# Varying an antibody Fv against the phosphocarrier protein NPr

The antibody covers a largely helical surface of the bacterial phosphocarrier protein NPr, where alanines and larger nonpolar residues lie among acidic side chains.

Target sequence: MTKCTLKIVNEKGLHARASAKLVEVVEAFDAQAEVAKDGMSASGDSIMGLLMLAASKGTFIDVETSGPDAEALAEALTALVADKFGEGA

Starting Fv: VH: EVKLVESGGGLVQPGGSLRLSCATSGFDFEDFYMAWVRQPPGKALEWLAFIRTPIRSGTTDYSASVKGRFTISRDNSQSILYLQMNTLRAEDSATYYCARVNAVYYPLDYWGQGTLVTVSA VL: QVLMTQTPLSLPVSLGDQASISCRSSQSIDVSNPFNSFEWYLQKPGQSPKLLIYKASNRFSGVPDRFSGSGSGTDFTLKISRVEAEDLGVYYCFQNIGGQGTFGGGTKLEIK

Here is the predicted structure of the unmutated complex.
Amino acid sequence: MTKCTLKIVNEKGLHARASAKLVEVVEAFDAQAEVAKDGMSASGDSIMGLLMLAASKGTFIDVETSGPDAEALAEALTALVADKFGEGA
Amino acid sequence: EVKLVESGGGLVQPGGSLRLSCATSGFDFEDFYMAWVRQPPGKALEWLAFIRTPIRSGTTDYSASVKGRFTISRDNSQSILYLQMNTLRAEDSATYYCARVNAVYYPLDYWGQGTLVTVSA
Amino acid sequence: QVLMTQTPLSLPVSLGDQASISCRSSQSIDVSNPFNSFEWYLQKPGQSPKLLIYKASNRFSGVPDRFSGSGSGTDFTLKISRVEAEDLGVYYCFQNIGGQGTFGGGTKLEIK
Repeated sequence: MTKCTLKIVNEKGLHARASAKLVEVVEAFDAQAEVAKDGMSASGDSIMGLLMLAASKGTFIDVETSGPDAEALAEALTALVADKFGEGA
Repeated sequence: EVKLVESGGGLVQPGGSLRLSCATSGFDFEDFYMAWVRQPPGKALEWLAFIRTPIRSGTTDYSASVKGRFTISRDNSQSILYLQMNTLRAEDSATYYCARVNAVYYPLDYWGQGTLVTVSA
Repeated sequence: QVLMTQTPLSLPVSLGDQASISCRSSQSIDVSNPFNSFEWYLQKPGQSPKLLIYKASNRFSGVPDRFSGSGSGTDFTLKISRVEAEDLGVYYCFQNIGGQGTFGGGTKLEIK
């Protein structure tokens, strides 16, 4: 089980397209992710759940990964968020 | 913006040593793997080495052509990648590129402009 | 050691043509495995290489949709639907299995 806290740095935050990219990355690994903010949590494979977190620029999400690829998934999600979900802003 | 700038290239005699540096900016260096790739004049690209993040204990991989002679390393506090090249040979003459490796599927997504190394008697 | 064979070595085209570049690997590359990689890079004259395609078929940010990648196993293809002057240069395929990366020999896209 791997835990990390990620700062949202893209302009639109964890909106629909960013959430979809997060789900895509989670589903590529033999692992699961739980994403939490402000006492709420969502599965990393649920676009609607991630949207409900309302994570905006400058806020933090807590990510917990589990399963055989837990460390690789945590690393990939860290890079994804740091790279603004592939968005230029 | 993501920037990578190689330096330290030059003329060196066979059997000599040289250390290349890659100064990086515009991203959180410690969150990304890094790589060295070379290109002899007029020839194809050749991957040389990868170095992983501190989360992966900074583990490394080398091509057979340079294993035992070259050492990739990183200074995460200064955001600098290094390539120590020992026992240089004429066939090591090339432009050397550093590249950032994204941990999402591991592409070499940003490259520096390269630094030229010439090994000649 | 995975060998990557690109064909053709040189591909002369007229602007507006479709171009197709092949890369064959000596070992099967399972691109559904997130730890394996297969990319296409373009090196324009006098420039550093730039990423075009990753995971065999995904366009990198900013890459025009006239570029498409396909293939699986040992056979991979890059297609350019309508060649523009900015597409000229040398294309390289690249694979990484187990931390051991290999480039293909390159395909030069040039004007007839």

Residues are numbered sequentially along each chain. At the start, the heavy-chain loops cover the target helix bearing E75, A76, T78, A79, L80 and D83, while light-chain CDR-L1 meets target A28, F29, D69 and A72. All structures and binding outcomes here are computational estimates, and none has been measured.

Variant 1. Heavy-chain A103I is inferior to the starting design by the score. The CDR-H3 alanine rests against target E75, whereas with isoleucine the complex cannot be modelled reliably. There is probably too little room beside the helix for a branched side chain, and alanine stays.

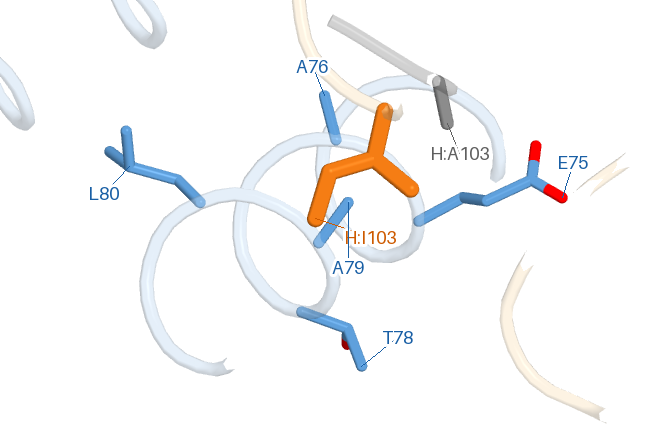
Heavy-chain A103I is laid onto the earlier pose near target E75, A76, T78, A79 and L80, with the old side chain gray, the new one orange and target residues blue. Dashes in these pictures mark polar contacts in a single prediction; the text counts only contacts that most of the models share.

Variant 2. Heavy-chain D31A is predicted to boost binding greatly. Both side chains at this CDR-H1 position touch target T78, so the contacts alone do not explain the gain. Removing a negative charge plausibly eases repulsion from the acidic surface. This variant becomes the current lead.

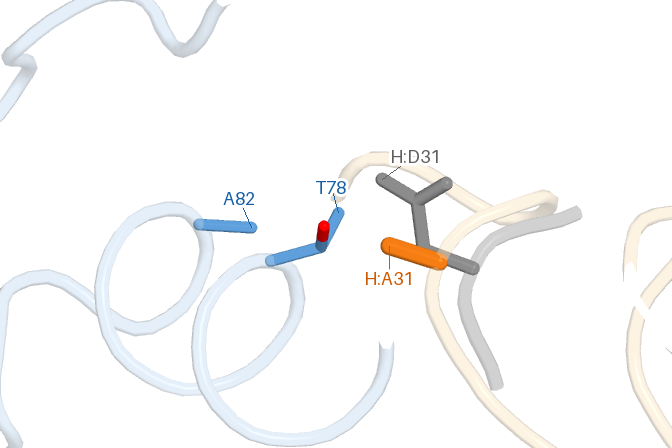
Heavy-chain D31A is shown with target T78 and A82.

Variant 3. Light-chain P34A is expected to give a weaker binder than the current lead. Alanine keeps proline's contacts with target A28 and F29. The cost may lie in losing the ring that restrains the CDR-L1 backbone. Proline is retained.

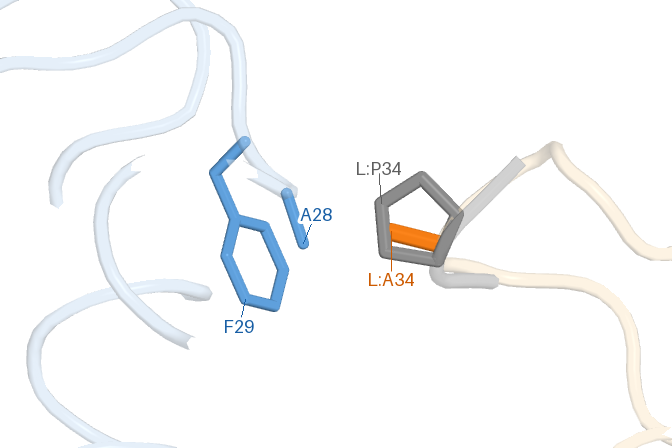
Light-chain P34A is shown beside target A28 and F29.

Variant 4. The pair heavy-chain N102K/light-chain F35H is far inferior by the score and is dropped. In the current lead, the CDR-H3 asparagine grazes target A79 and D83, and the CDR-L1 phenylalanine lies against target F29, D69 and A72. The variant has no dependable placement. Polar histidine may suit that patch poorly, or lysine may crowd the helix, but their effects cannot be separated.

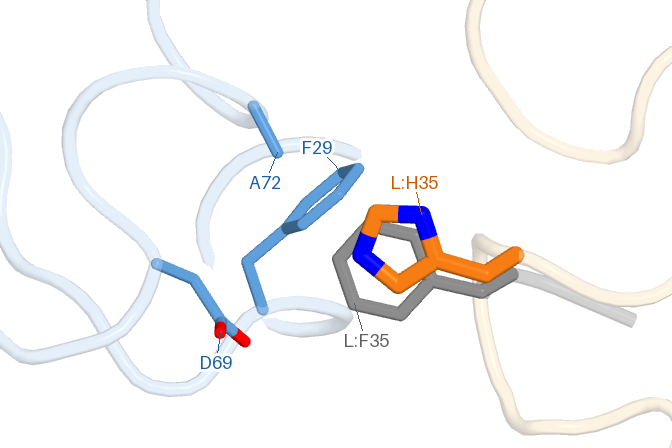
Light-chain F35H is laid onto the earlier pose near target F29, D69 and A72.

Variant 5. Heavy-chain R100H/Y105F is predicted to diminish binding sharply and is rejected. Before these CDR-H3 mutations, arginine forms a salt bridge with target D83 and tyrosine meets target A28; afterward, the binding geometry is uncertain. Histidine, shorter and mostly neutral, would struggle to keep the bridge, though the missing tyrosine hydroxyl could also matter.

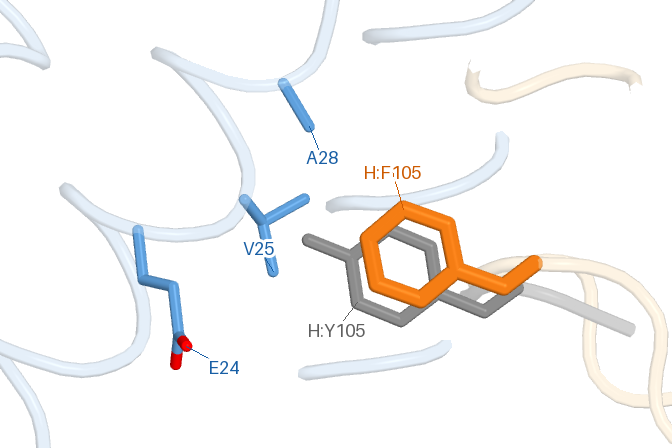
Heavy-chain Y105F appears with target E24, V25 and A28.

Variant 6. With light-chain F35W, the Fv is expected to be a much weaker binder. Phenylalanine fits against target F29, D69 and A72, but tryptophan yields no trustworthy model of the complex. Aromatic character alone seems insufficient, perhaps because the double ring is too large. Phenylalanine stays.

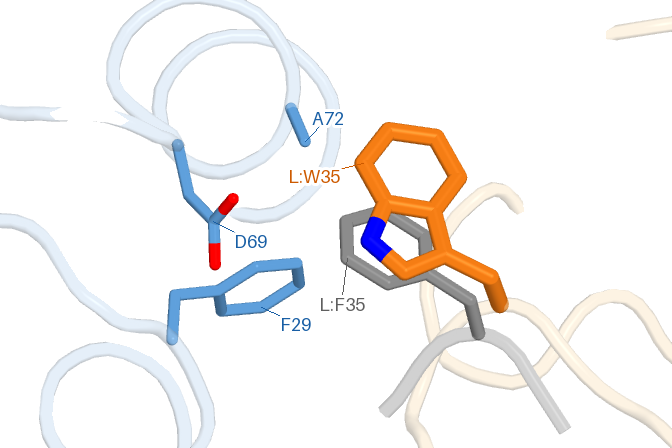
Light-chain F35W appears with target F29, D69 and A72.

Variant 7. Heavy-chain G58Y/L108M is superior by the score, and both mutations join the current lead. Neither the CDR-H2 position nor the CDR-H3 position makes a persistent target contact, before or after. An indirect effect on loop shape is possible, but the contacts offer no explanation and neither mutation can be credited alone.

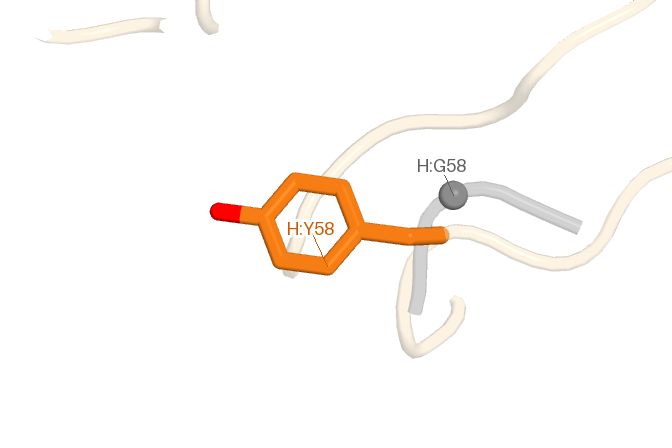
Heavy-chain G58Y is shown with no target residue close enough to draw.

Variant 8. Light-chain V31L leaves predicted binding about the same and is not kept. Neither side chain at this CDR-L1 position consistently reaches the target. Elsewhere, heavy-chain V104 gains contact with target V25 while heavy-chain Y105 loses its packing against target A28, changes that may offset each other.

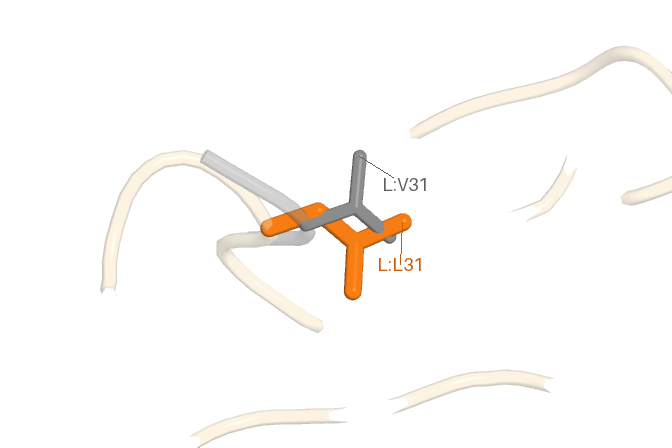
Light-chain V31L is shown without target residues, as none is near enough.

Variant 9. Heavy-chain F32Y/I55V is far inferior to the current lead by the score and is discarded. The CDR-H1 phenylalanine covers target A79 and A82, and the CDR-H2 isoleucine leans on target E71 and E75. The variant cannot be placed with confidence. Shortening isoleucine may weaken packing along the glutamate side chains, although the added tyrosine hydroxyl cannot be excluded as a contributor.

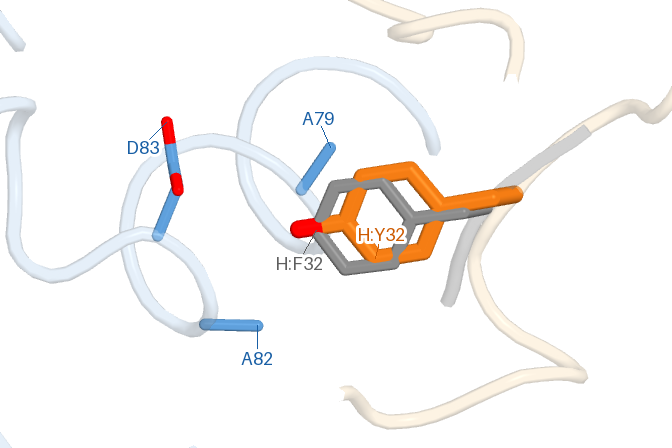
Heavy-chain F32Y is drawn with target A79, A82 and D83.

Variant 10. Heavy-chain V104L is predicted to diminish binding greatly. Valine in CDR-H3 nestles against target A76 and L80. Leucine keeps target A76 and reaches target V25 and F29, but loses target L80. The longer side chain apparently sits differently in this hydrophobic patch, and its new contacts do not compensate. Valine remains.

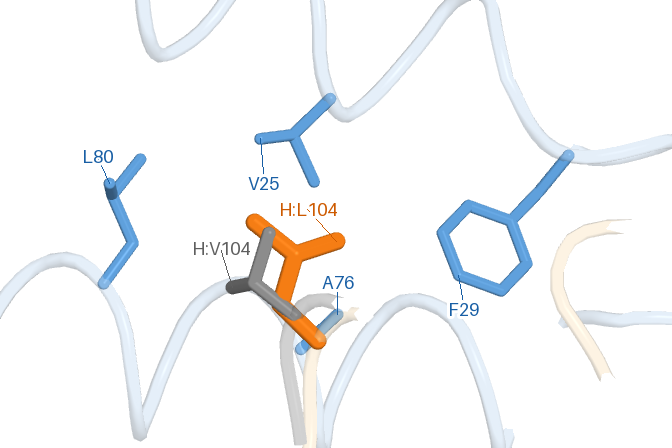
Heavy-chain V104L is drawn among target V25, F29, A76 and L80.

Variant 11. Light-chain P34S is inferior by the score and is set aside. Serine preserves contact with target A28 and F29 and adds a hydrogen bond to the backbone of target A28. As with alanine, the likely cost is proline's rigidity, which the new bond does not appear to repay.

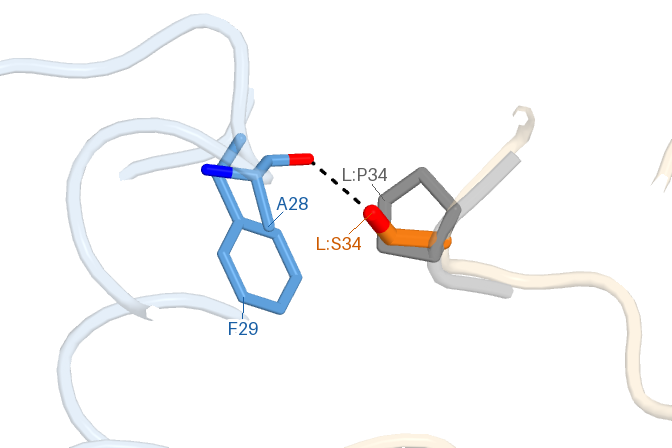
Light-chain P34S is shown beside target A28 and F29.

Variant 12. Heavy-chain R100K/Y105D is expected to make a weaker binder and is not adopted. Lysine only brushes target D83, losing arginine's salt bridge, and aspartate gives up tyrosine's contact with target A28. Elsewhere, heavy-chain T53 gains a backbone hydrogen bond to target E75, heavy-chain R56 reaches target A72, and heavy-chain D109 no longer lies near the like-charged target D83. The lost bridge, the added negative charge or both may outweigh these gains.

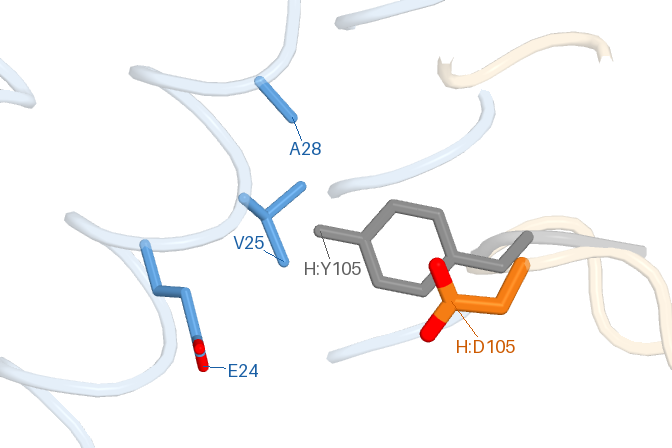
Heavy-chain Y105D appears with target E24, V25 and A28.

Variant 13. Heavy-chain Y33W is predicted to boost binding strongly and enters the current lead. Like tyrosine, tryptophan at this CDR-H1 position lies against target E75 and hydrogen-bonds to it. Heavy-chain R56 also gains contact with target A72. The broader ring may improve the local fit while still supplying a hydrogen-bond donor.

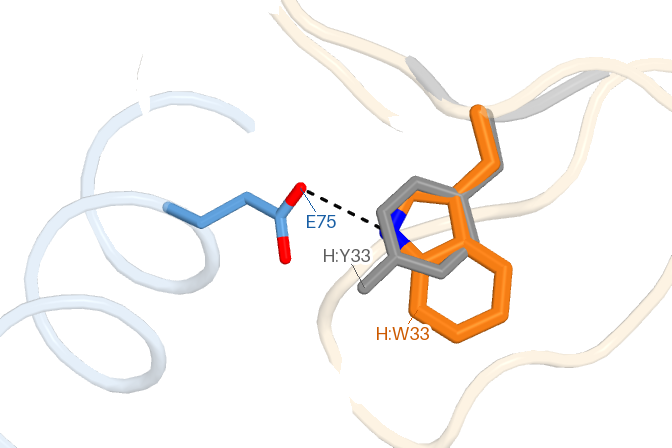
Heavy-chain Y33W is shown with target E75.

Variant 14. Heavy-chain F32Y/Y105N is about level with the current lead by the score and is not carried forward. The new CDR-H1 tyrosine keeps target A82 but loses target A79, and asparagine gives up glancing contacts with target E24 and A28. Heavy-chain D109 is no longer close to target D83, which may compensate. F32Y is tolerated in this setting, suggesting that I55V or the different background matters in variant 9.

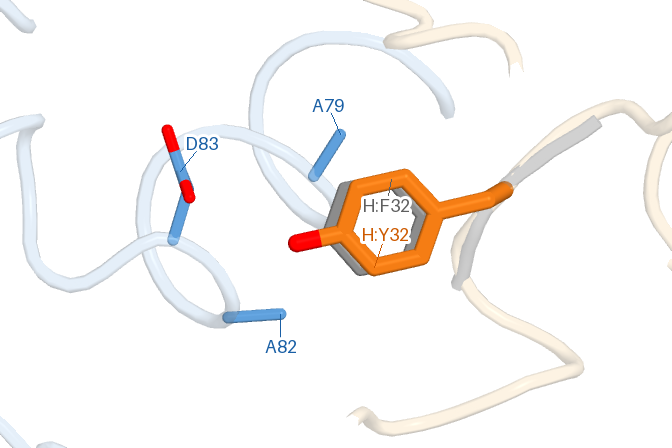
Heavy-chain F32Y appears beside target A79, A82 and D83.

Variant 15. With heavy-chain W33Y/R56K, a weaker binder is expected, and the current lead stands. Tyrosine retains the hydrogen bond to target E75, and lysine in CDR-H2 retains the salt bridge to it. However, lysine lacks arginine's contact with target A72, and heavy-chain T53 loses its packing against target E75. Undoing variant 13 could account for the decline, so lysine's own effect is unclear.

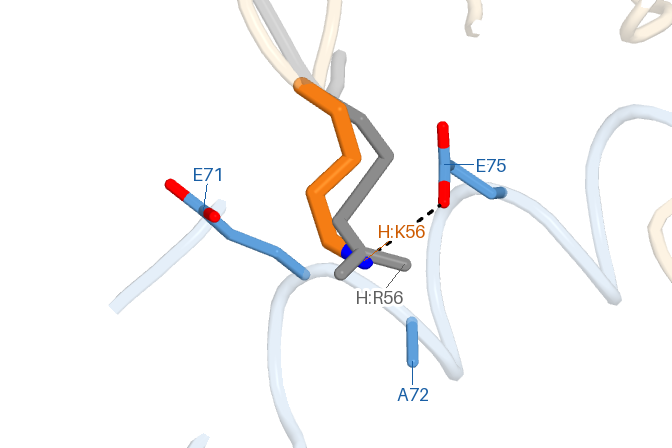
Heavy-chain R56K is drawn with target E71, A72 and E75.

Variant 16. Heavy-chain F32I is predicted to diminish binding and is rejected. Phenylalanine spans target A79 and A82, whereas isoleucine makes no lasting target contact. The separation of heavy-chain D109 from target D83 does not rescue it. An aromatic ring probably provides the reach needed to cover these small residues.

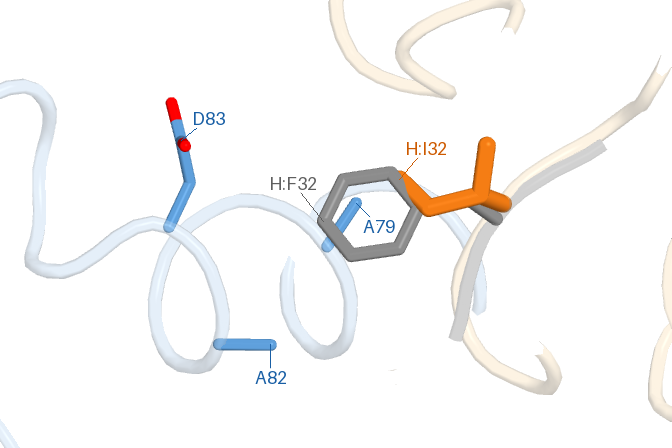
Heavy-chain F32I is drawn with target A79, A82 and D83.

The best design overall is variant 13, carrying heavy-chain D31A/Y33W/G58Y/L108M and an unchanged light chain. It is far superior to the start by the score, and its interface is modelled with confidence.

Final Fv: VH: EVKLVESGGGLVQPGGSLRLSCATSGFDFEAFWMAWVRQPPGKALEWLAFIRTPIRSYTTDYSASVKGRFTISRDNSQSILYLQMNTLRAEDSATYYCARVNAVYYPMDYWGQGTLVTVSA VL: QVLMTQTPLSLPVSLGDQASISCRSSQSIDVSNPFNSFEWYLQKPGQSPKLLIYKASNRFSGVPDRFSGSGSGTDFTLKISRVEAEDLGVYYCFQNIGGQGTFGGGTKLEIK

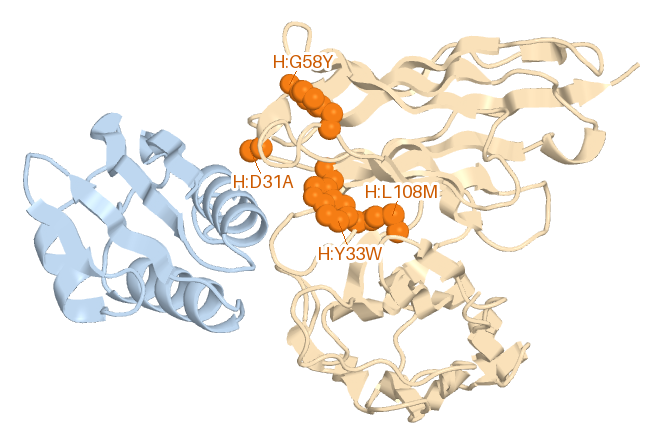
The whole final complex shows the target in pale blue, the binder in pale orange and side chains that differ from the start as orange spheres.

The predictions favor a binder that surrounds target E75 with hydrogen bonds, close packing and positive charge, supplied here by heavy-chain W33, T53, I55 and R56. At target D83, the model places a salt bridge from heavy-chain R100 and a hydrogen bond from heavy-chain N102, though neither position is varied alone. Beside target T78, alanine is preferred to aspartate at heavy-chain 31. Heavy-chain Y58 and M108 are favored as a pair, without steady target contact.

The remaining packing calls for closely matched shapes: an aromatic ring at heavy-chain 32, small alanine at heavy-chain 103, compact valine at heavy-chain 104, and light-chain P34 and F35 around target F29. The predictions argue against enlarging heavy-chain A103, heavy-chain V104 or light-chain F35, and against trading the light-chain proline for a more flexible residue, even one that adds a hydrogen bond.